# A nanobody against an MqsA-family antitoxin: reading an interface swap by swap

Target, an MqsA-family antitoxin from Bacillota (possibly one domain of it): MACFYCKGDIVPSTTVYTVQIDNAVIVIKNVPCEECEQCGKIEITHEVMKKIDHIINVAKQLMQEVAVIDYKLSA

Starting binder, a nanobody of 125 residues: QVQLVESGGGSVQAGGSLRLSCAASGYTLSTAVIGWFRQAPGKEREGVAALIPIQNIVYYADSVKGRFTVSLDNAKNTVYLQMNSLKPEDTALYYCAANELNGASLLDESGYDYWGQGTQVTVSA

A model of the two together, with the target as the first chain:
Amino acid sequence: MACFYCKGDIVPSTTVYTVQIDNAVIVIKNVPCEECEQCGKIEITHEVMKKIDHIINVAKQLMQEVAVIDYKLSA
Amino acid sequence: QVQLVESGGGSVQAGGSLRLSCAASGYTLSTAVIGWFRQAPGKEREGVAALIPIQNIVYYADSVKGRFTVSLDNAKNTVYLQMNSLKPEDTALYYCAANELNGASLLDESGYDYWGQGTQVTVSA
Repeated sequence: MACFYCKGDIVPSTTVYTVQIDNAVIVIKNVPCEECEQCGKIEITHEVMKKIDHIINVAKQLMQEVAVIDYKLSA
Repeated sequence: QVQLVESGGGSVQAGGSLRLSCAASGYTLSTAVIGWFRQAPGKEREGVAALIPIQNIVYYADSVKGRFTVSLDNAKNTVYLQMNSLKPEDTALYYCAANELNGASLLDESGYDYWGQGTQVTVSA
């Protein structure tokens, strides 16, 4: 599949997604994504974003300052 | 002092294309989280696309993936939503939104502090 922005090759990859909520920082590692090898554009799919939202909501209930969460190990 | 101004809406036949623009003043989009939302008549507002320029991350709702593309022109401090292969179901008032902090979900309107006035897109069969 070709990148819509630069026509480079799109490959499966992982990325780090960082969220700042009030005084807390949540870092989600190993997030599945599609990455353009040429321009570095990263696309996160709707299904992955839904799980990210769930992870953030759970972390908000438990968090005061900093969390590092592995996307793969989360329900 | 922060303003987001959408433009580029209009009427088009199904299968057509439109490009929406959102120009920001008093605020630098290249370090922001930017979202595009839409509200169809009688429906709740929904997120359609988002961009985190610092990480070069884009996100699309399933209903628009492959048809819509979000991009940023840093020099003009303007974000675009290119809408191709438009369907009557895409008819809505489209809003751009921004926040300095990467809040909760990119599709959650509560995570965005700054909003434009909206621009109408109408797609006829």

## The target and its binding site

The target belongs to a type II toxin-antitoxin system, in which an antitoxin protein neutralizes a partner toxin. Every structure and binding effect described here was computed from structural models; none was measured. Residues are numbered sequentially along each chain.

The site combined two target strands, Tyr17 to Ile21 and Gly40 to Ile44, with a helix presenting His46, Met49, Asp53, Ile56 and Lys60. The binder's second loop (CDR2) lay along the 40–44 strand, where the backbones of Asn56 and Val58 paired with the target. Its third loop (CDR3) crossed the other strand and reached the helix. Framework residues added contacts at the edge, including a salt bridge from binder Lys65 to target Glu43. This starting design was the first template.

## Both loops at the strand and helix

The first mutant combined three swaps: Asn56 to Ile, Tyr59 to Asn and Leu106 to Ile. Carrying them, the complex was predicted to be far less stable than the template. In the template, the Asn56 side chain hydrogen-bonded to target Lys41 and to the backbone of Cys39 and Gly40. Tyr59 packed against Ile44, Thr45, His46 and Met49 and hydrogen-bonded to His46, while Leu106 packed on Tyr17 and Met49. The mutant's model gave no dependable placement, so its contacts could not be compared. Isoleucine cannot replace asparagine's side-chain hydrogen bonds, which may have contributed, but the three swaps could not be separated.

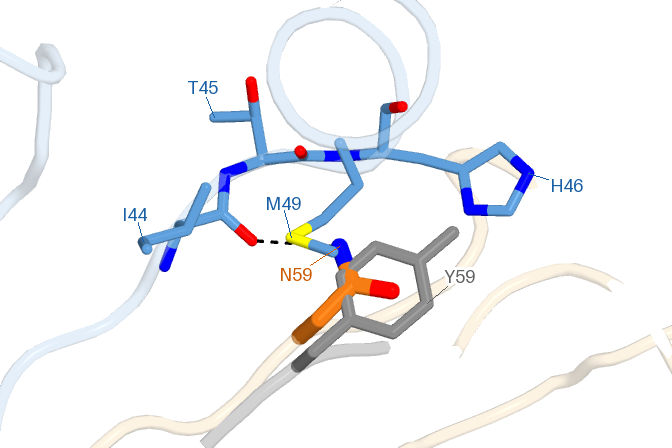
Tyr59 to Asn, with the old side chain in gray, the new one in orange and target residues Ile44, Thr45, His46 and Met49 in blue. Only one of the repeated predictions is pictured each time, with dashes for its possible hydrogen bonds; the text counts only contacts that most of the models share.

The next mutant carried one swap in CDR3, Leu107 to Val. The predicted effect on affinity was beneficial, and valine entered the template. Leu107 had only grazed target His46, whereas Val107 packed on Met49. Both side chains are nonpolar, so the gain may have come from the new contact rather than from a change in chemistry.

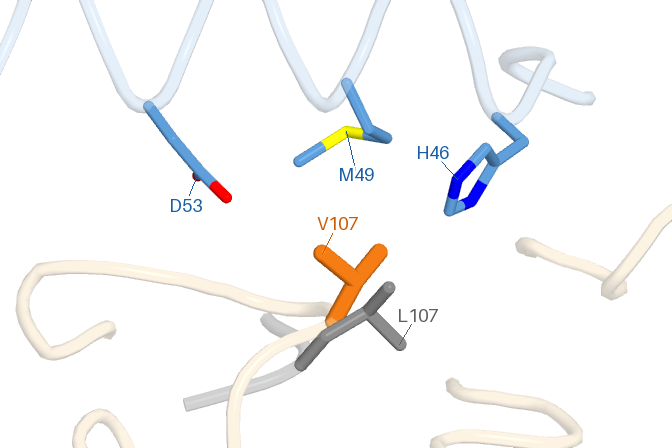
Leu107 to Val, near target residues His46, Met49 and Asp53.

Asn56 to Thr, Val58 to Leu and Ser105 to Pro were then tried together. Affinity for the target was predicted to decrease relative to the template, which stayed unchanged. Thr56 kept the backbone pairing with Ile42 but lost the side-chain hydrogen bond to the Gly40 backbone and the packing on Lys41. Leu58 gave up Glu43 for Tyr5, keeping Lys41 and its backbone pairing. Ser105 had hydrogen-bonded to Asp53; Pro105 only packed against it. Elsewhere, binder Asn102 lost contacts with Thr18 and Val19. Proline's side chain cannot form a hydrogen bond, a plausible part of the loss, though no single swap could be blamed.

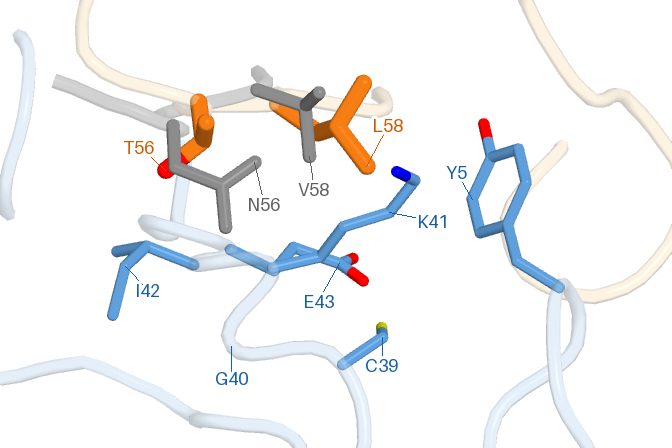
Asn56 to Thr and Val58 to Leu, beside target residues Tyr5, Gly40, Lys41, Ile42 and Glu43.

## The second loop along the strand

The next mutant changed Ile54 to Ser, also in CDR2. Carrying this swap, the complex was predicted to be about as stable as the template, which was kept. Neither side chain made a steady contact with the target. That probably explains why exchanging a nonpolar residue for a polar one mattered so little.

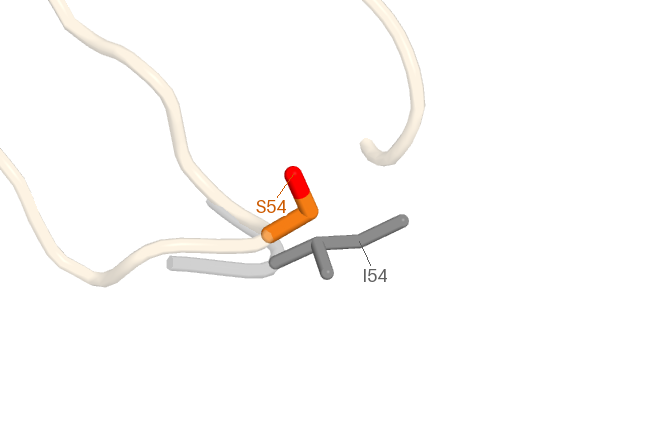
Ile54 to Ser, with no target residue close enough to be drawn.

Val58 to Ile, Tyr59 to Val and Leu101 to Val followed as one mutant. No real effect on affinity was predicted, and the template again stood. Ile58 packed on Tyr5 instead of Lys41 and Glu43, with its backbone pairing to Ile42 and Ile44 intact. Val59 lost the hydrogen bond to His46 and the packing on Thr45, but kept Met49 and gained Ile44. Residue 101 went from a faint touch on Gln20 to no steady contact. Val107 gained packing on His46, while Asn102 lost Val19. New nonpolar contacts may have offset the lost ones, but the combination hides any opposing effects.

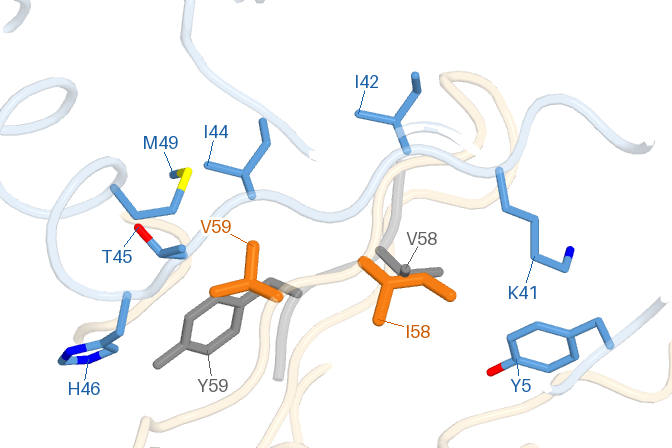
Val58 to Ile and Tyr59 to Val, near target residues Tyr5, Lys41, Ile44, His46 and Met49.

## The third loop over strand and helix

Three CDR3 swaps came next: Gly103 to Val, Ala104 to Trp and Gly111 to Asp. Affinity was predicted to increase relative to the template, and all three were carried forward. Ala104 had barely met the target, while Trp104 packed on Val19, Ile21, Ile56 and Lys60. Val103 touched Val19 and Ile21 as lightly as glycine had, and residue 111 made no steady contact in either form. Tryptophan's large aromatic surface suits a largely nonpolar patch and is the likeliest source of the gain, although the mutant did not isolate it.

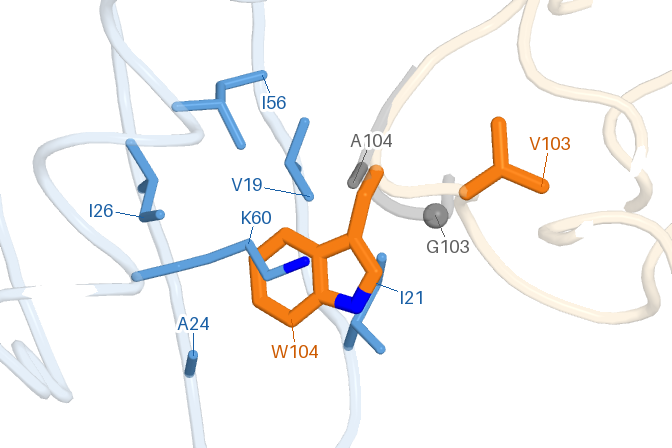
Ala104 to Trp and Gly103 to Val, around target residues Val19, Ile21, Ile56 and Lys60.

The following mutant joined Asn102 to Gly, Ser105 to Arg and Leu106 to Gln. Carrying these swaps, the complex was predicted to be far less stable than the template, so none was kept. Asn102 had packed on Val19 and Ile21 and hydrogen-bonded to the Gln20 backbone; Gly102 only skimmed Val19 and Gln20. Arg105 gained a salt bridge with Asp53 and a hydrogen bond to Asn57, but sat near the like-charged Lys60. Gln106 was left with slight touches on Tyr17 and Met49, and Trp104 lost Ile21 and Ile56. Polar glutamine may suit the space beside Met49 poorly; in any case, the new salt bridge did not rescue the combination.

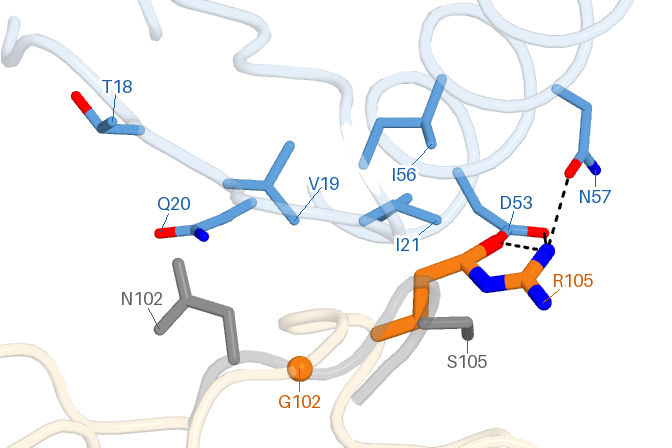
Ser105 to Arg and Asn102 to Gly, near target residues Val19, Gln20, Ile21, Asp53 and Asn57.

## Strand pairing and the Met49 contact

Asn56 to Arg, Ile57 to Leu and Val103 to Leu were the next group. The predicted effect on affinity was strongly detrimental, and the template remained. Arg56 kept its backbone pairing with Ile42 but lost the side-chain hydrogen bonds to Lys41 and the Gly40 backbone. Leu57 still packed on Tyr17, Ile42 and Ile44, and Leu103 made the same faint touches as valine. Farther away, Ile52 lost its packing on Tyr17 and Gln55 its hydrogen bond to the Thr18 backbone. Arginine and target Lys41 are both positively charged, which may have contributed, but the swaps were not tested apart.

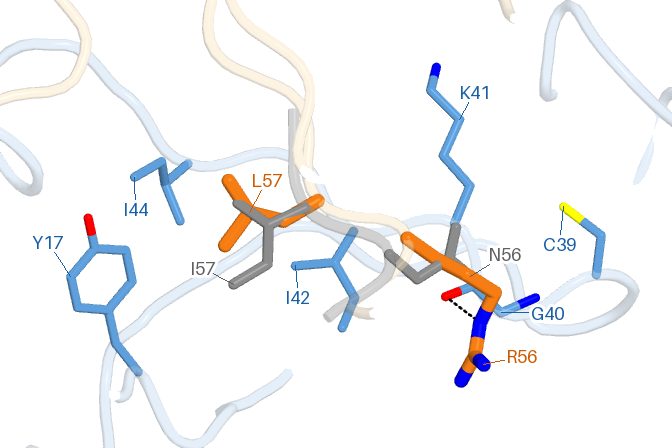
Asn56 to Arg and Ile57 to Leu, along target residues Tyr17, Gly40, Lys41, Ile42 and Ile44.

A single swap, Leu106 to Lys, made the next mutant. Affinity was predicted to fall sharply relative to the template, which kept its leucine. Leu106 had packed on Met49, and the mutant's model offered no reliable arrangement to set against it. Placing a charged side chain beside nonpolar methionine is a likely reason, and here the loss belonged to one swap alone.

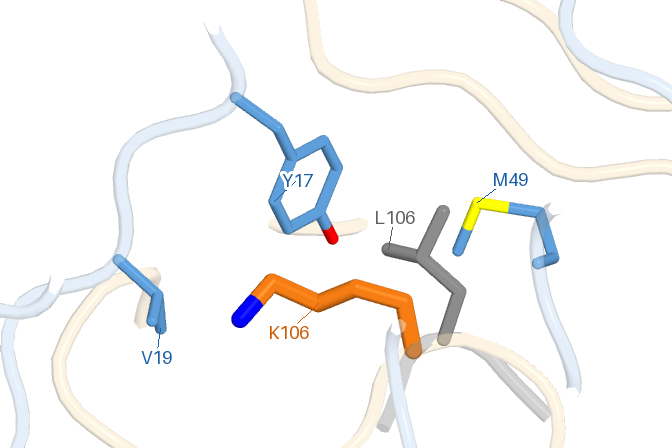
Leu106 to Lys, near target residues Tyr17, Val19 and Met49.

Val58 to Met was also tested by itself. Carrying it, the complex was predicted to be about as stable as the template, and valine was retained. Met58 exchanged Glu43 for Tyr5, still packed on Lys41 and preserved the backbone pairing with Ile42 and Ile44. Asn56 lost its hydrogen bond to Lys41. One nonpolar side chain had replaced another, which may be why the change was tolerated.

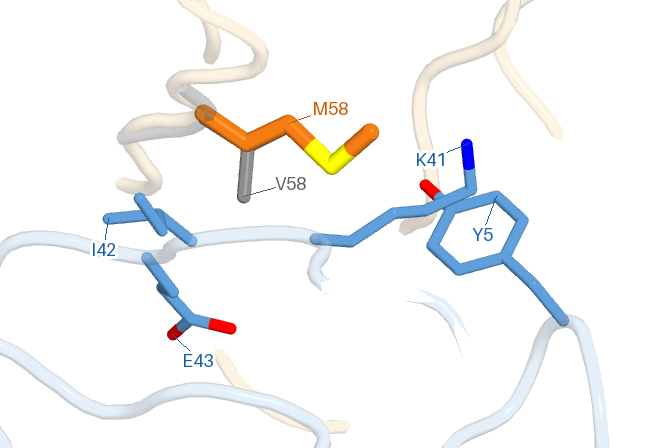
Val58 to Met, beside target residues Tyr5, Lys41, Ile42 and Glu43.

## Around residue 104

Asn56 to Leu, Tyr59 to Phe and Trp104 to Tyr formed the next mutant. The predicted effect on affinity was strongly detrimental, and nothing was carried forward. The template had Asn56 bonded to Lys41 and the Gly40 backbone, Tyr59 bonded to His46, and Trp104 spread over Val19, Ile21, Ile56 and Lys60. No trustworthy placement emerged for the mutant. Leucine cannot make asparagine's side-chain hydrogen bonds, a possible factor, but the result does not say which swap did the damage.

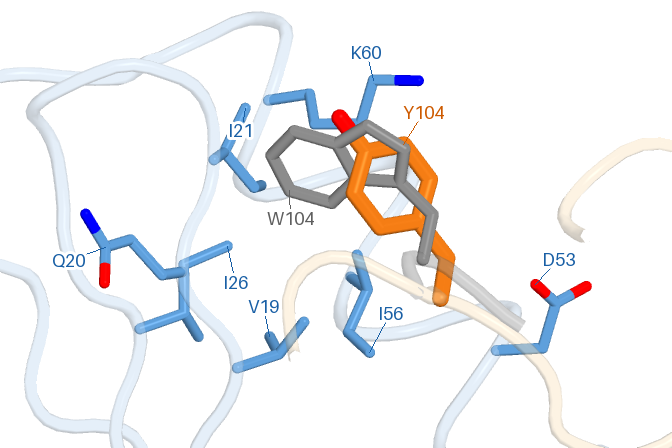
Trp104 to Tyr, near target residues Val19, Ile21, Ile56 and Lys60.

Trp104 to Ser was then tried alone. Affinity was predicted to decrease relative to the template, so tryptophan stayed. Ser104 kept only passing touches on Tyr17, Val19 and Ile56. A small polar side chain probably covers this patch too poorly, and the result supports a useful role for tryptophan itself.

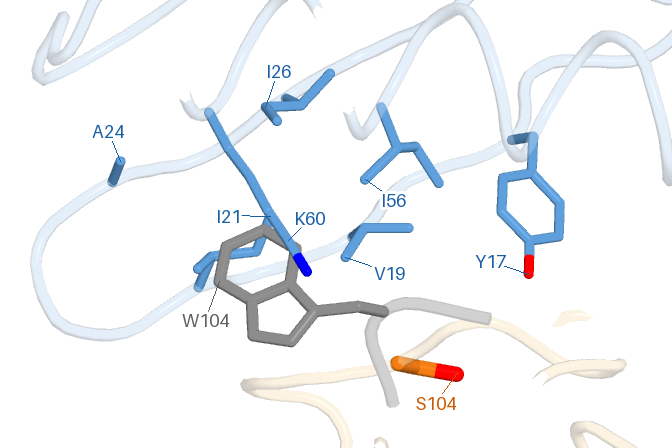
Trp104 to Ser, around target residues Val19, Ile21, Ile56 and Lys60.

## The third loop by the helix, and the Tyr17 side

The next mutant combined Glu100 to Lys, Val107 to Leu and Asp113 to Ser. Carrying them, the complex was predicted to be more stable than the template, and all three were adopted. Residues 100 and 113 made no steady contact before or after. Val107, by now merely brushing Asp53, gave way to a leucine that packed on Met49. This restored the original residue in a changed loop. The larger nonpolar contact may have helped, but the charge changes at 100 and 113 could also have contributed.

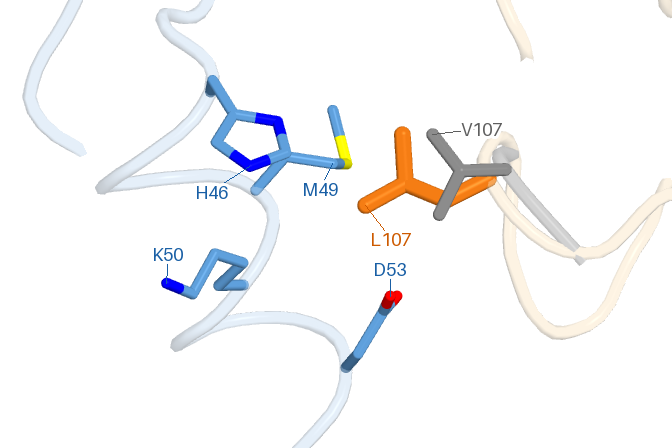
Val107 to Leu, near target residues His46, Met49, Lys50 and Asp53.

Ser105 to Gly came next as a single swap. The predicted effect on affinity was strongly detrimental, and serine was kept. Its hydrogen bond to Asp53 was reduced to a faint touch, and Asn102 lost its packing on Ile21. Glycine has no side chain with which to hydrogen-bond, the simplest explanation for the loss.

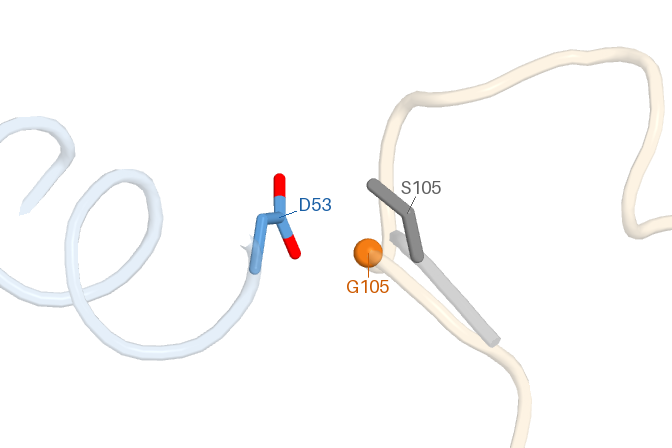
Ser105 to Gly, facing target residue Asp53.

Ile52 to Val, Gln55 to Ser and Leu106 to Ile were then combined. Affinity was predicted to fall far below that of the template, which was unchanged. Val52 lost the packing on Tyr17. Ser55 lost both the hydrogen bond to the Thr18 backbone and the packing on Thr18, merely grazing Ile42. Ile106 still packed on Met49. The shorter side chains at 52 and 55 may not have reached far enough, though the shares of the three swaps remain unknown.

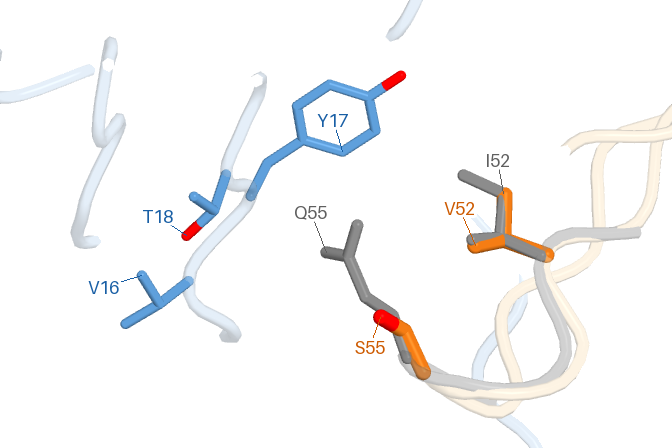
Gln55 to Ser and Ile52 to Val, near target residues Val16, Tyr17 and Thr18.

Leu107 to Phe was tested on its own. Carrying it, the complex was predicted to be far less stable than the template, so leucine remained. Phe107 packed on His46, Met49 and Lys50, more residues than leucine had met. Yet Ile52 and Ile57 lost Tyr17, and Gln55 lost its hydrogen bond to the Thr18 backbone. The bulky ring may have disturbed the fit of the second loop, but the contacts do not fully explain so large a loss.

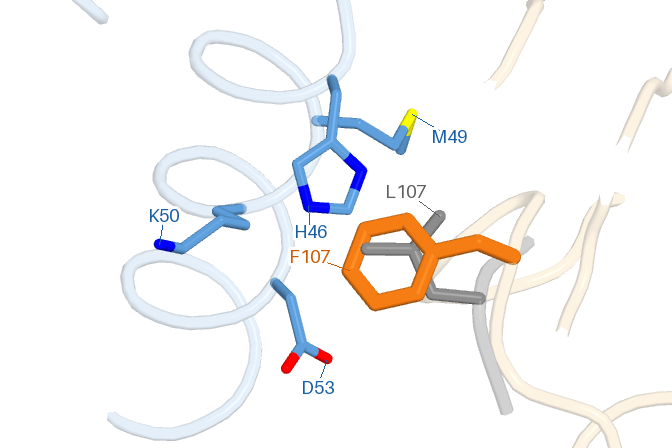
Leu107 to Phe, near target residues His46, Met49, Lys50 and Asp53.

## What this target wants from a binder

The best design overall was the template carrying Lys100, Val103, Trp104, Asp111 and Ser113, with leucine back at 107. Its affinity was predicted to be far higher than that of the starting binder.

Final binder: QVQLVESGGGSVQAGGSLRLSCAASGYTLSTAVIGWFRQAPGKEREGVAALIPIQNIVYYADSVKGRFTVSLDNAKNTVYLQMNSLKPEDTALYYCAANKLNVWSLLDESDYSYWGQGTQVTVSA

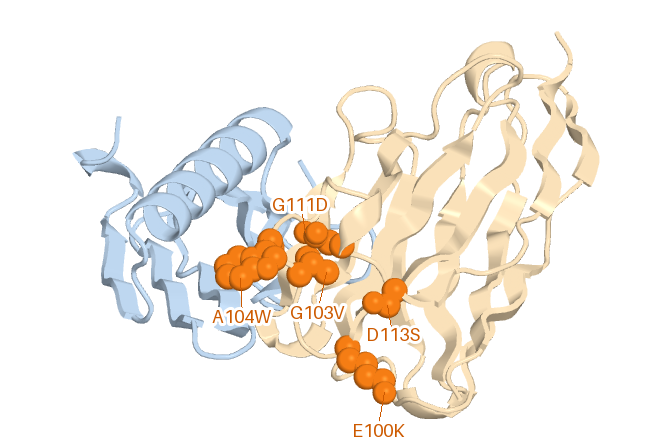
The whole final complex, with the target in pale blue, the binder in pale orange and side chains that differ from the start as orange spheres.

The predictions favored a broad aromatic residue at 104, over Val19, Ile21, Ile56 and Lys60; serine alone weakened the design, while tyrosine was tried only in company. They favored serine at 105, facing Asp53, since glycine alone was costly. Beside Met49, they favored leucine at 106, where lysine alone was strongly unfavorable. Position 107 accepted valine or leucine in different templates, but not the bulk of phenylalanine.

In the second loop, 58 tolerated methionine and, within a group, isoleucine, while its backbone pairing persisted. Keeping Asn56 is prudent: isoleucine, threonine, arginine and leucine all appeared in weakened mutants, though never alone. The same caution applies to Ile52 and Gln55 near Tyr17 and Thr18. Tyr59 is less clear, because valine there belonged to a neutral group. Position 54, away from the target, appeared free to vary.

Overall, the predictions favor nonpolar side chains beside Met49, a wide aromatic surface over the Val19–Ile56 patch and a small hydrogen-bonding residue facing Asp53. They advise against charge at 106, a bulky ring at 107 and the loss of the side chain at 105. Counting contacts alone would mislead, as phenylalanine at 107 showed.